Interviewer: The target is a thiol-disulfide isomerase or thioredoxin from Sphingobacteriaceae: MSRFADLKLATEYAKAIQLSIGKTLDFTQTDDKGNEFKLSSLKGKYVLVDFWASWCVPCRAENPNLLKAYHALKDKKFEIVGISLDETKASWLKAVAYDGMPWVQVSDLKGFKNDVAVKFGITAIPQNVLINPEGVIIAKNLRGEDVLNQLSASVK

The starting design is a 76-residue minibinder: MSKLTVKFIDFEDGFGLFIYRDGEIIDYFFYNPESGEIYVSLLENGLAHPAVADTAEDKEEAIEIAKEYVEFLEEQ

What is the site like?

Designer: It includes the target's W55, C56, V57 and P58, its loop around I125, a helix bearing S91 and Y98, and its N-terminal stretch. All structures here are computer models, and the effects on binding are predicted from them, not measured.

Interviewer: The start is our baseline until a variant beats it. What do F11D and D13G in a binder loop do, with F18Y and F30L in its strands?

Designer: They are predicted to diminish binding. Neither design docks reliably, so contacts cannot explain why.

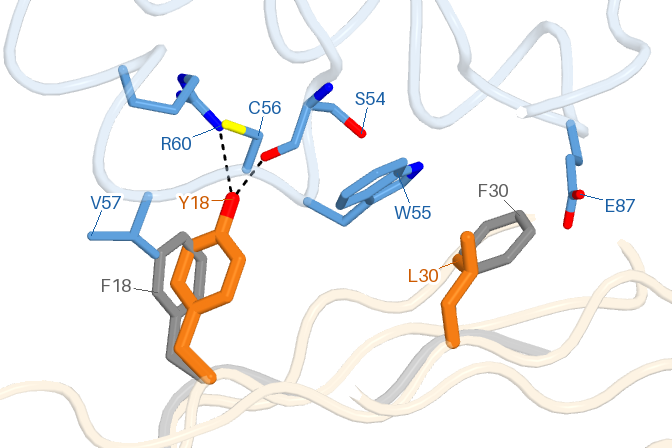
F18Y and F30L near target W55, V57 and R60, with the old binder laid onto the new pose, old side chains gray, new ones orange and target residues blue. Each close-up shows one of several predicted models, with close polar atoms joined by dashes; the description keeps to bonds found in a majority of the models.

Interviewer: What about E12I and E34D in loops, F30Q in strand 3 and E68R in the helix?

Designer: Predicted binding stays about level. The placement remains uncertain, and the start is still the baseline.

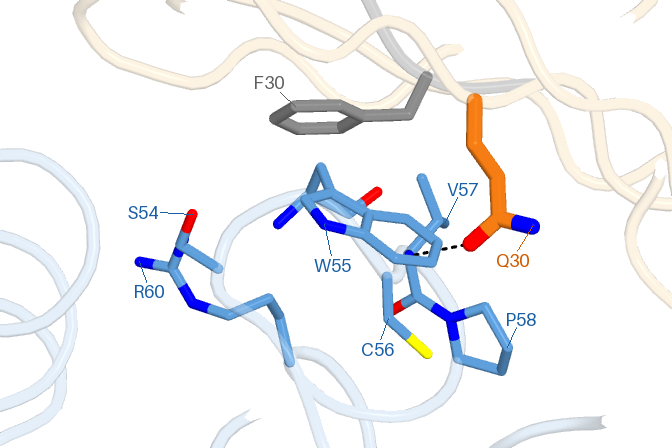
F30Q beside target S54, W55 and V57.

Interviewer: And D13R, S41A, A48D and I65L?

Designer: Again, binding is expected to change little, so none is kept. The model does offer a pose: loop residue R13 hydrogen-bonds to target S91, loop residue D48 to target N141 and R143, and helix residue L65 meets target R3. New contacts need not make a better design.

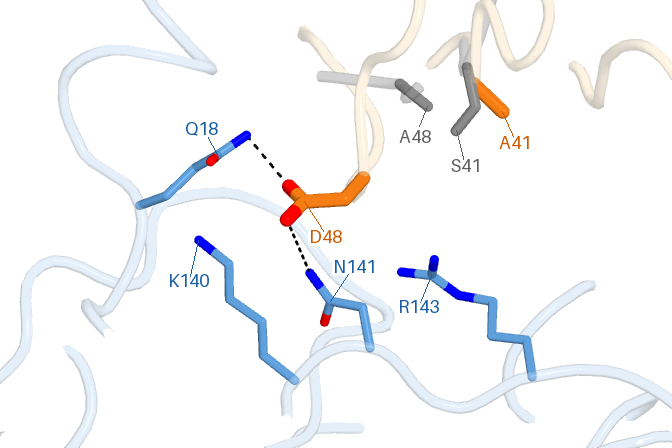
A48D and S41A with target Q18, N141 and R143, the old binder laid onto the new pose.

Interviewer: How do E12N, A53L in strand 5 and Y69E in the helix fare?

Designer: The prediction is diminished binding. With no trustworthy pose before or after, the cause is unclear.

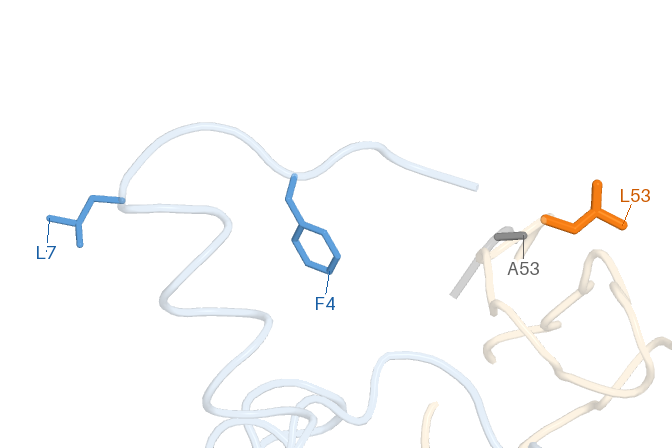
A53L near target F4 and L7.

Interviewer: What does E12G do alone?

Designer: It is predicted to boost binding greatly, and becomes the baseline. G12 only grazes target Y98, yet the binder now has a defined pose. Glycine allows backbone angles that other residues disfavor, so it may help this loop turn. Isoleucine and asparagine also removed the charge here without a gain, although other swaps accompanied them.

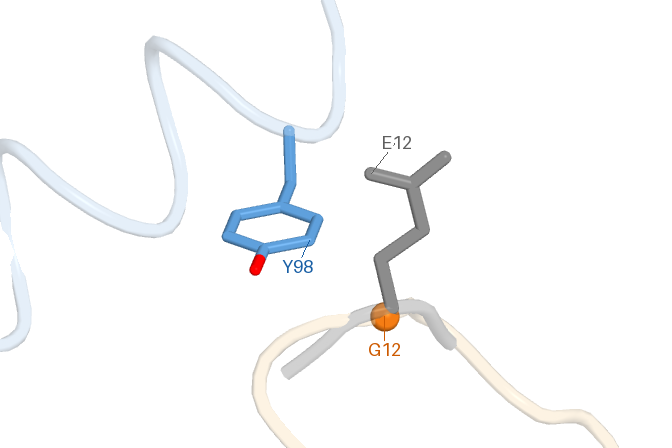
E12G beside target Y98.

Interviewer: From there, what about F18I, N32L and D54Y?

Designer: These strand swaps sharply diminish predicted binding. In the baseline, F18 rests against target V57 and A61, N32 hydrogen-bonds to target S91, and D54 forms a salt bridge with target R3. The variant no longer docks reliably. Leucine's side chain cannot hydrogen-bond and tyrosine lacks the charge, so several losses may contribute.

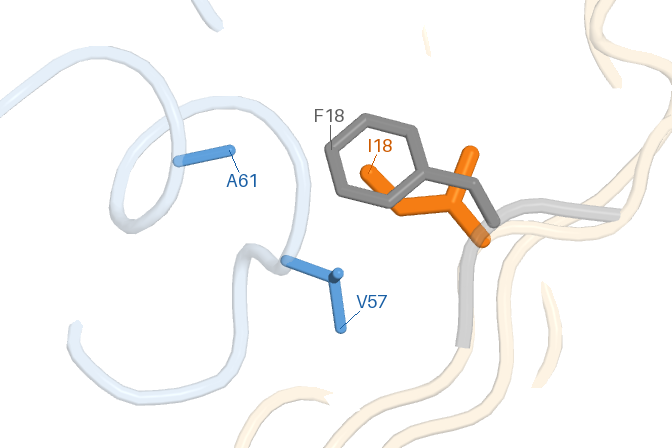
F18I near target V57 and A61.

Interviewer: And L47M by itself?

Designer: Modelled binding holds steady, and the baseline stays. Either side chain at this loop position lies against target A124 and Q127, suggesting that both hydrophobic shapes fit. Binder H49 trades target F112 for A124.

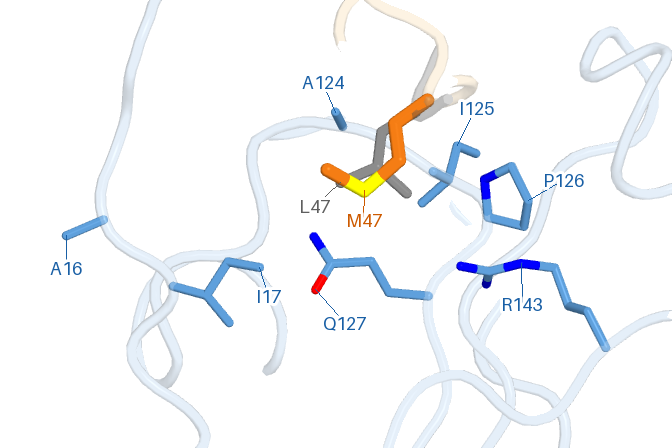
L47M among target A124, I125 and Q127.

Interviewer: What comes of A48V, E68W and F72W?

Designer: No real change in binding is predicted, so they are left behind. V48 adds contact with target W55, C56 and P58 and keeps the backbone hydrogen bond to target I125. In the helix, W68 gives up a salt bridge to target R3 and instead leans on it and M1, while position 72 moves from target S2 and F4 to F4 and A5. Gains and losses may cancel.

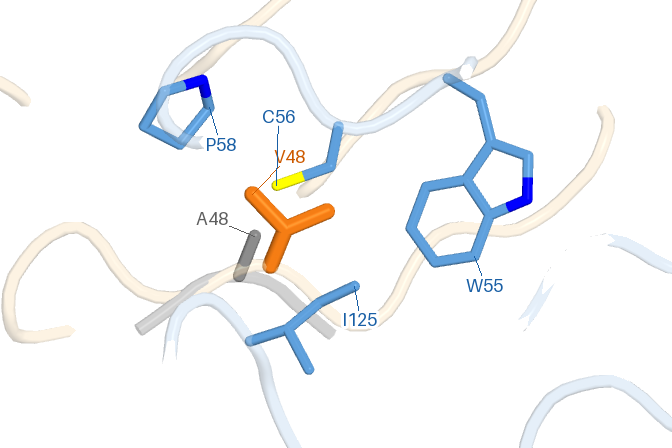
A48V with target W55, C56, P58 and I125.

Interviewer: What about D27N, L42E and L47M?

Designer: Together they give a large predicted boost to binding, and all are carried forward. In the strands, N27 now brushes target L9, and E42 settles against L9 where leucine only skimmed target K8 and T11. M47 adds target I125. The unchanged binder Y28 gains contact with target W55 and C56, including a hydrogen bond to the W55 backbone, so the binder may seat better overall. Since L47M alone was neutral, the gain probably needs at least one of the other swaps.

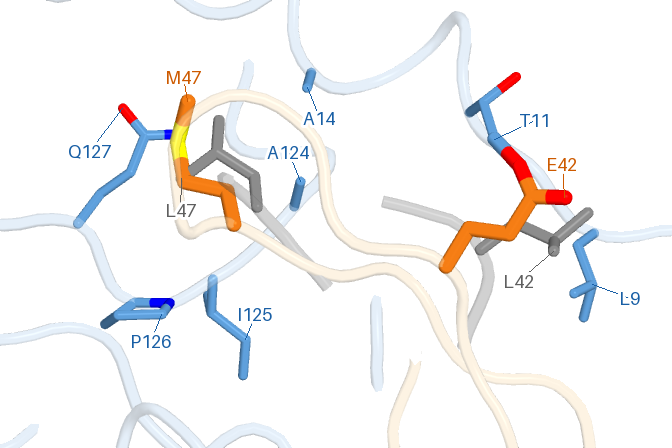
L47M and L42E with target L9, T11, A124, I125 and Q127.

Interviewer: How about E44Q, A51V, D54Q and F72L?

Designer: Binding is predicted to diminish greatly. None of the new residues keeps a steady contact. D54's salt bridge to target R3 disappears, as does F72's packing against target S2, F4 and A5. The binder's hold on the target's N-terminus seems to loosen, though no single swap can be blamed.

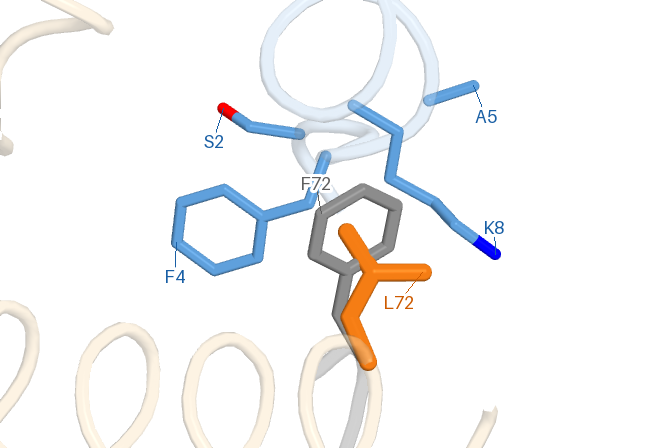
F72L near target S2, F4 and A5.

Interviewer: And A51E alone?

Designer: That diminishes computed binding. Alanine in strand 5 lightly contacts target L7, K8 and L9, while glutamate grazes only L7 and K8. Binder Y28 also loses its packing with target W55 and C56, and binder H49 with target A10. A larger, charged side chain may disturb the seating, even with a lysine nearby.

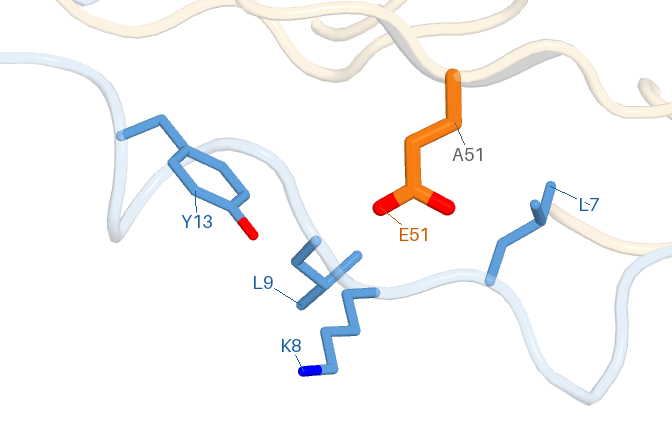
A51E beside target L7, K8 and L9.

Interviewer: What does A53P do in the same strand?

Designer: It is expected to diminish binding. Alanine contacts target F4 and L7, but proline keeps only L7, and binder Y28 loses its hydrogen bond to target W55 and its packing with W55 and C56. Proline lacks a backbone NH and may distort the strand.

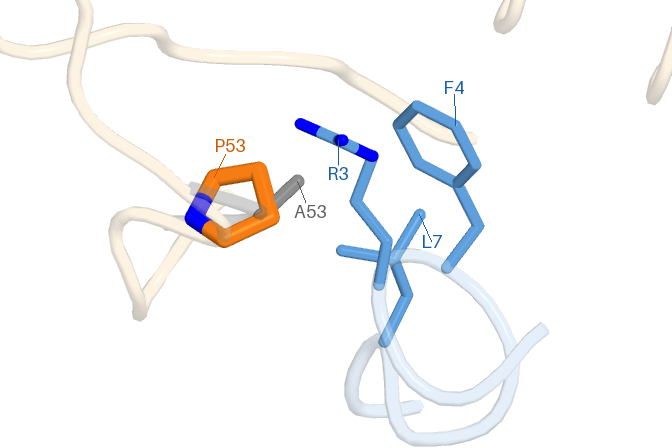
A53P with target R3, F4 and L7.

Interviewer: What about F18I, E44A and D54W?

Designer: Predicted binding diminishes, and the pose shifts. F18 spans target V57, P58 and A61, whereas the smaller isoleucine reaches only V57. A44 loses a light touch on target T11, and W54 cannot form the salt bridge to target R3. Any of these could matter.

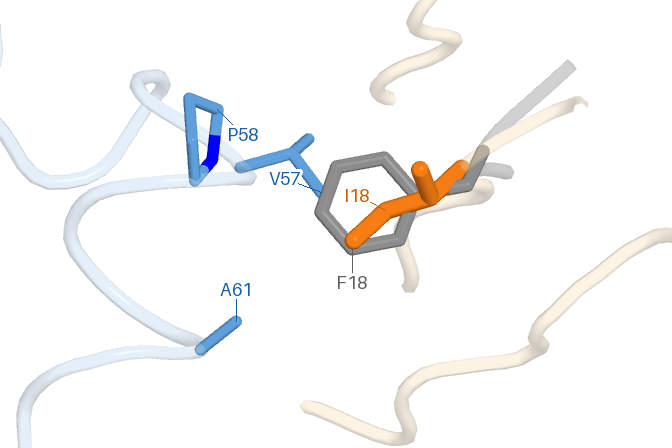
F18I with target V57, P58 and A61.

Interviewer: And F18E, V40Q and F72Q?

Designer: These are predicted to diminish binding severely. The pose moves, and E18 merely skims the patch that phenylalanine covered. Q40 in strand 4 loses target L9, and Q72 loses target S2, F4 and A5. Polar side chains probably suit these largely nonpolar surfaces poorly.

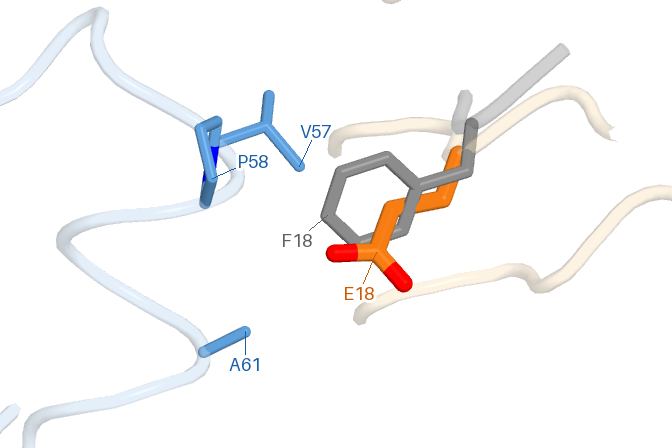
F18E near target V57, P58 and A61.

Interviewer: How do Y28A, E42Q, L43W and P50D fare?

Designer: They greatly diminish modelled binding, and no dependable pose remains. In the baseline, Y28 covers target W55 through P58, E42 meets target L9, L43 meets target P58, and P50 sits against target W55 and F112. Removing the tyrosine ring and putting a charge beside aromatics are plausible causes, but neither is isolated.

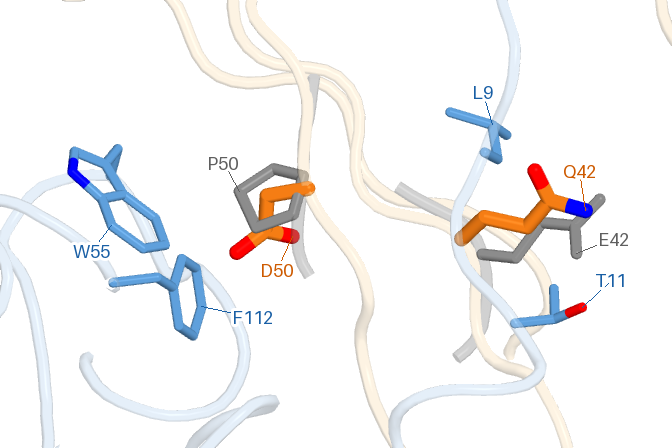
P50D and E42Q with target L9, T11, W55 and F112, the variant laid onto the earlier design's pose.

Interviewer: What about I25V, S35T, S41A and E57K?

Designer: This variant is predicted to boost binding and becomes the baseline. Loop residue T35 newly brushes target T88, while A41 in strand 4 grazes target L9 as serine did. Positions 25 and 57 make no lasting target contact before or after. The contacts do not explain the gain.

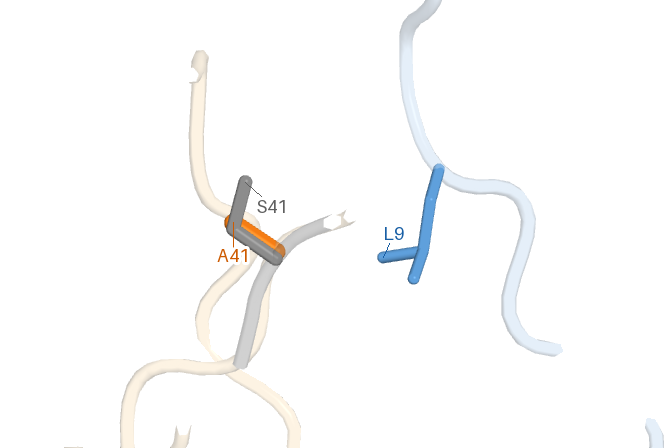
S41A beside target L9.

Interviewer: And Y69F?

Designer: Predicted binding is greatly diminished. Tyrosine on the helix rests against target F4, while phenylalanine makes no steady contact. Binder E42 also loses target L9 and its backbone hydrogen bond to target Y13, and binder E44 loses its bond to the target E12 backbone. The hydroxyl may help organize this region, though the contacts do not show how.

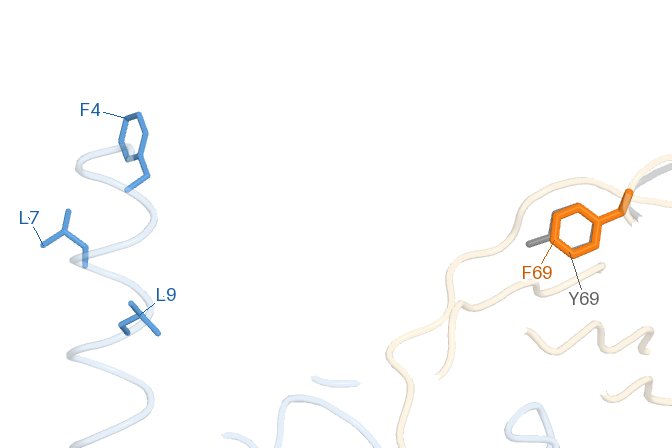
Y69F near target F4, L7 and L9.

Interviewer: What do F18Y, Y39E and M47D do?

Designer: They are expected to diminish binding steeply, and the placement becomes uncertain. In the baseline, F18 covers target V57, P58 and A61, Y39 in strand 4 meets target W55, and M47 nestles among target Y13, A124, I125 and Q127. Burying new carboxylates there is probably costly, and F18Y's share is unknown.

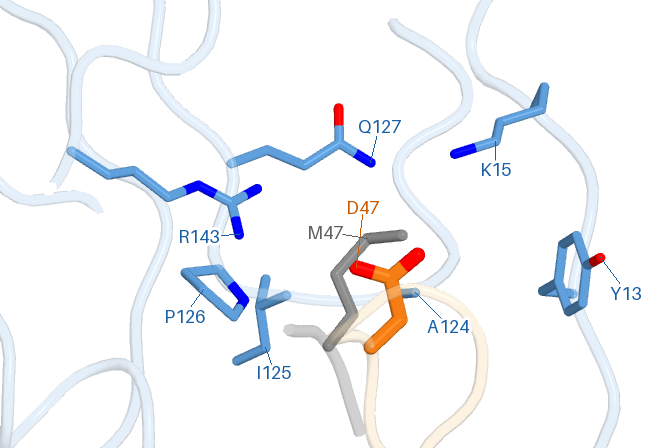
M47D among target Y13, A124, I125 and Q127.

Interviewer: Which design is best overall?

Designer: The one carrying E12G, I25V, D27N, S35T, S41A, L42E, L47M and E57K. It is predicted to bind far better than the start, with a confidently modelled interface. Its sequence is: MSKLTVKFIDFGDGFGLFIYRDGEVINYFFYNPETGEIYVAELENGMAHPAVADTAKDKEEAIEIAKEYVEFLEEQ

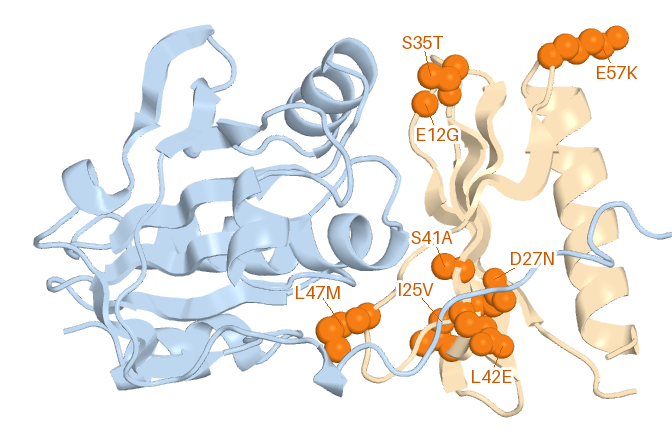
The final complex, with the target pale blue, the binder pale orange and side chains that differ from the start as orange spheres.

Interviewer: So what does this target want from a binder?

Designer: The predictions favor aromatic cover for the target's W55 to A61 stretch, supplied by binder F11, F18, Y28, F30 and Y39, with Y28 also hydrogen-bonding to the backbone. Nearby, they favor nonpolar residues at binder 47 and 50, and a backbone hydrogen bond from binder 48 to target I125.

Along the target's N-terminal stretch, binder Y69 and F72 meet F4, acidic binder D54 and E68 pair with R3, and binder V40 and E42 cover L9. Single swaps support glycine at binder 12, alanine at 51 and 53, and tyrosine at 69, while the other preferences rest on contacts and grouped swaps. The predictions argue against glutamate at 51, proline at 53, removing the hydroxyl at 69, and replacing the hydrophobic side chains at 18, 39, 47 or 50 with acids.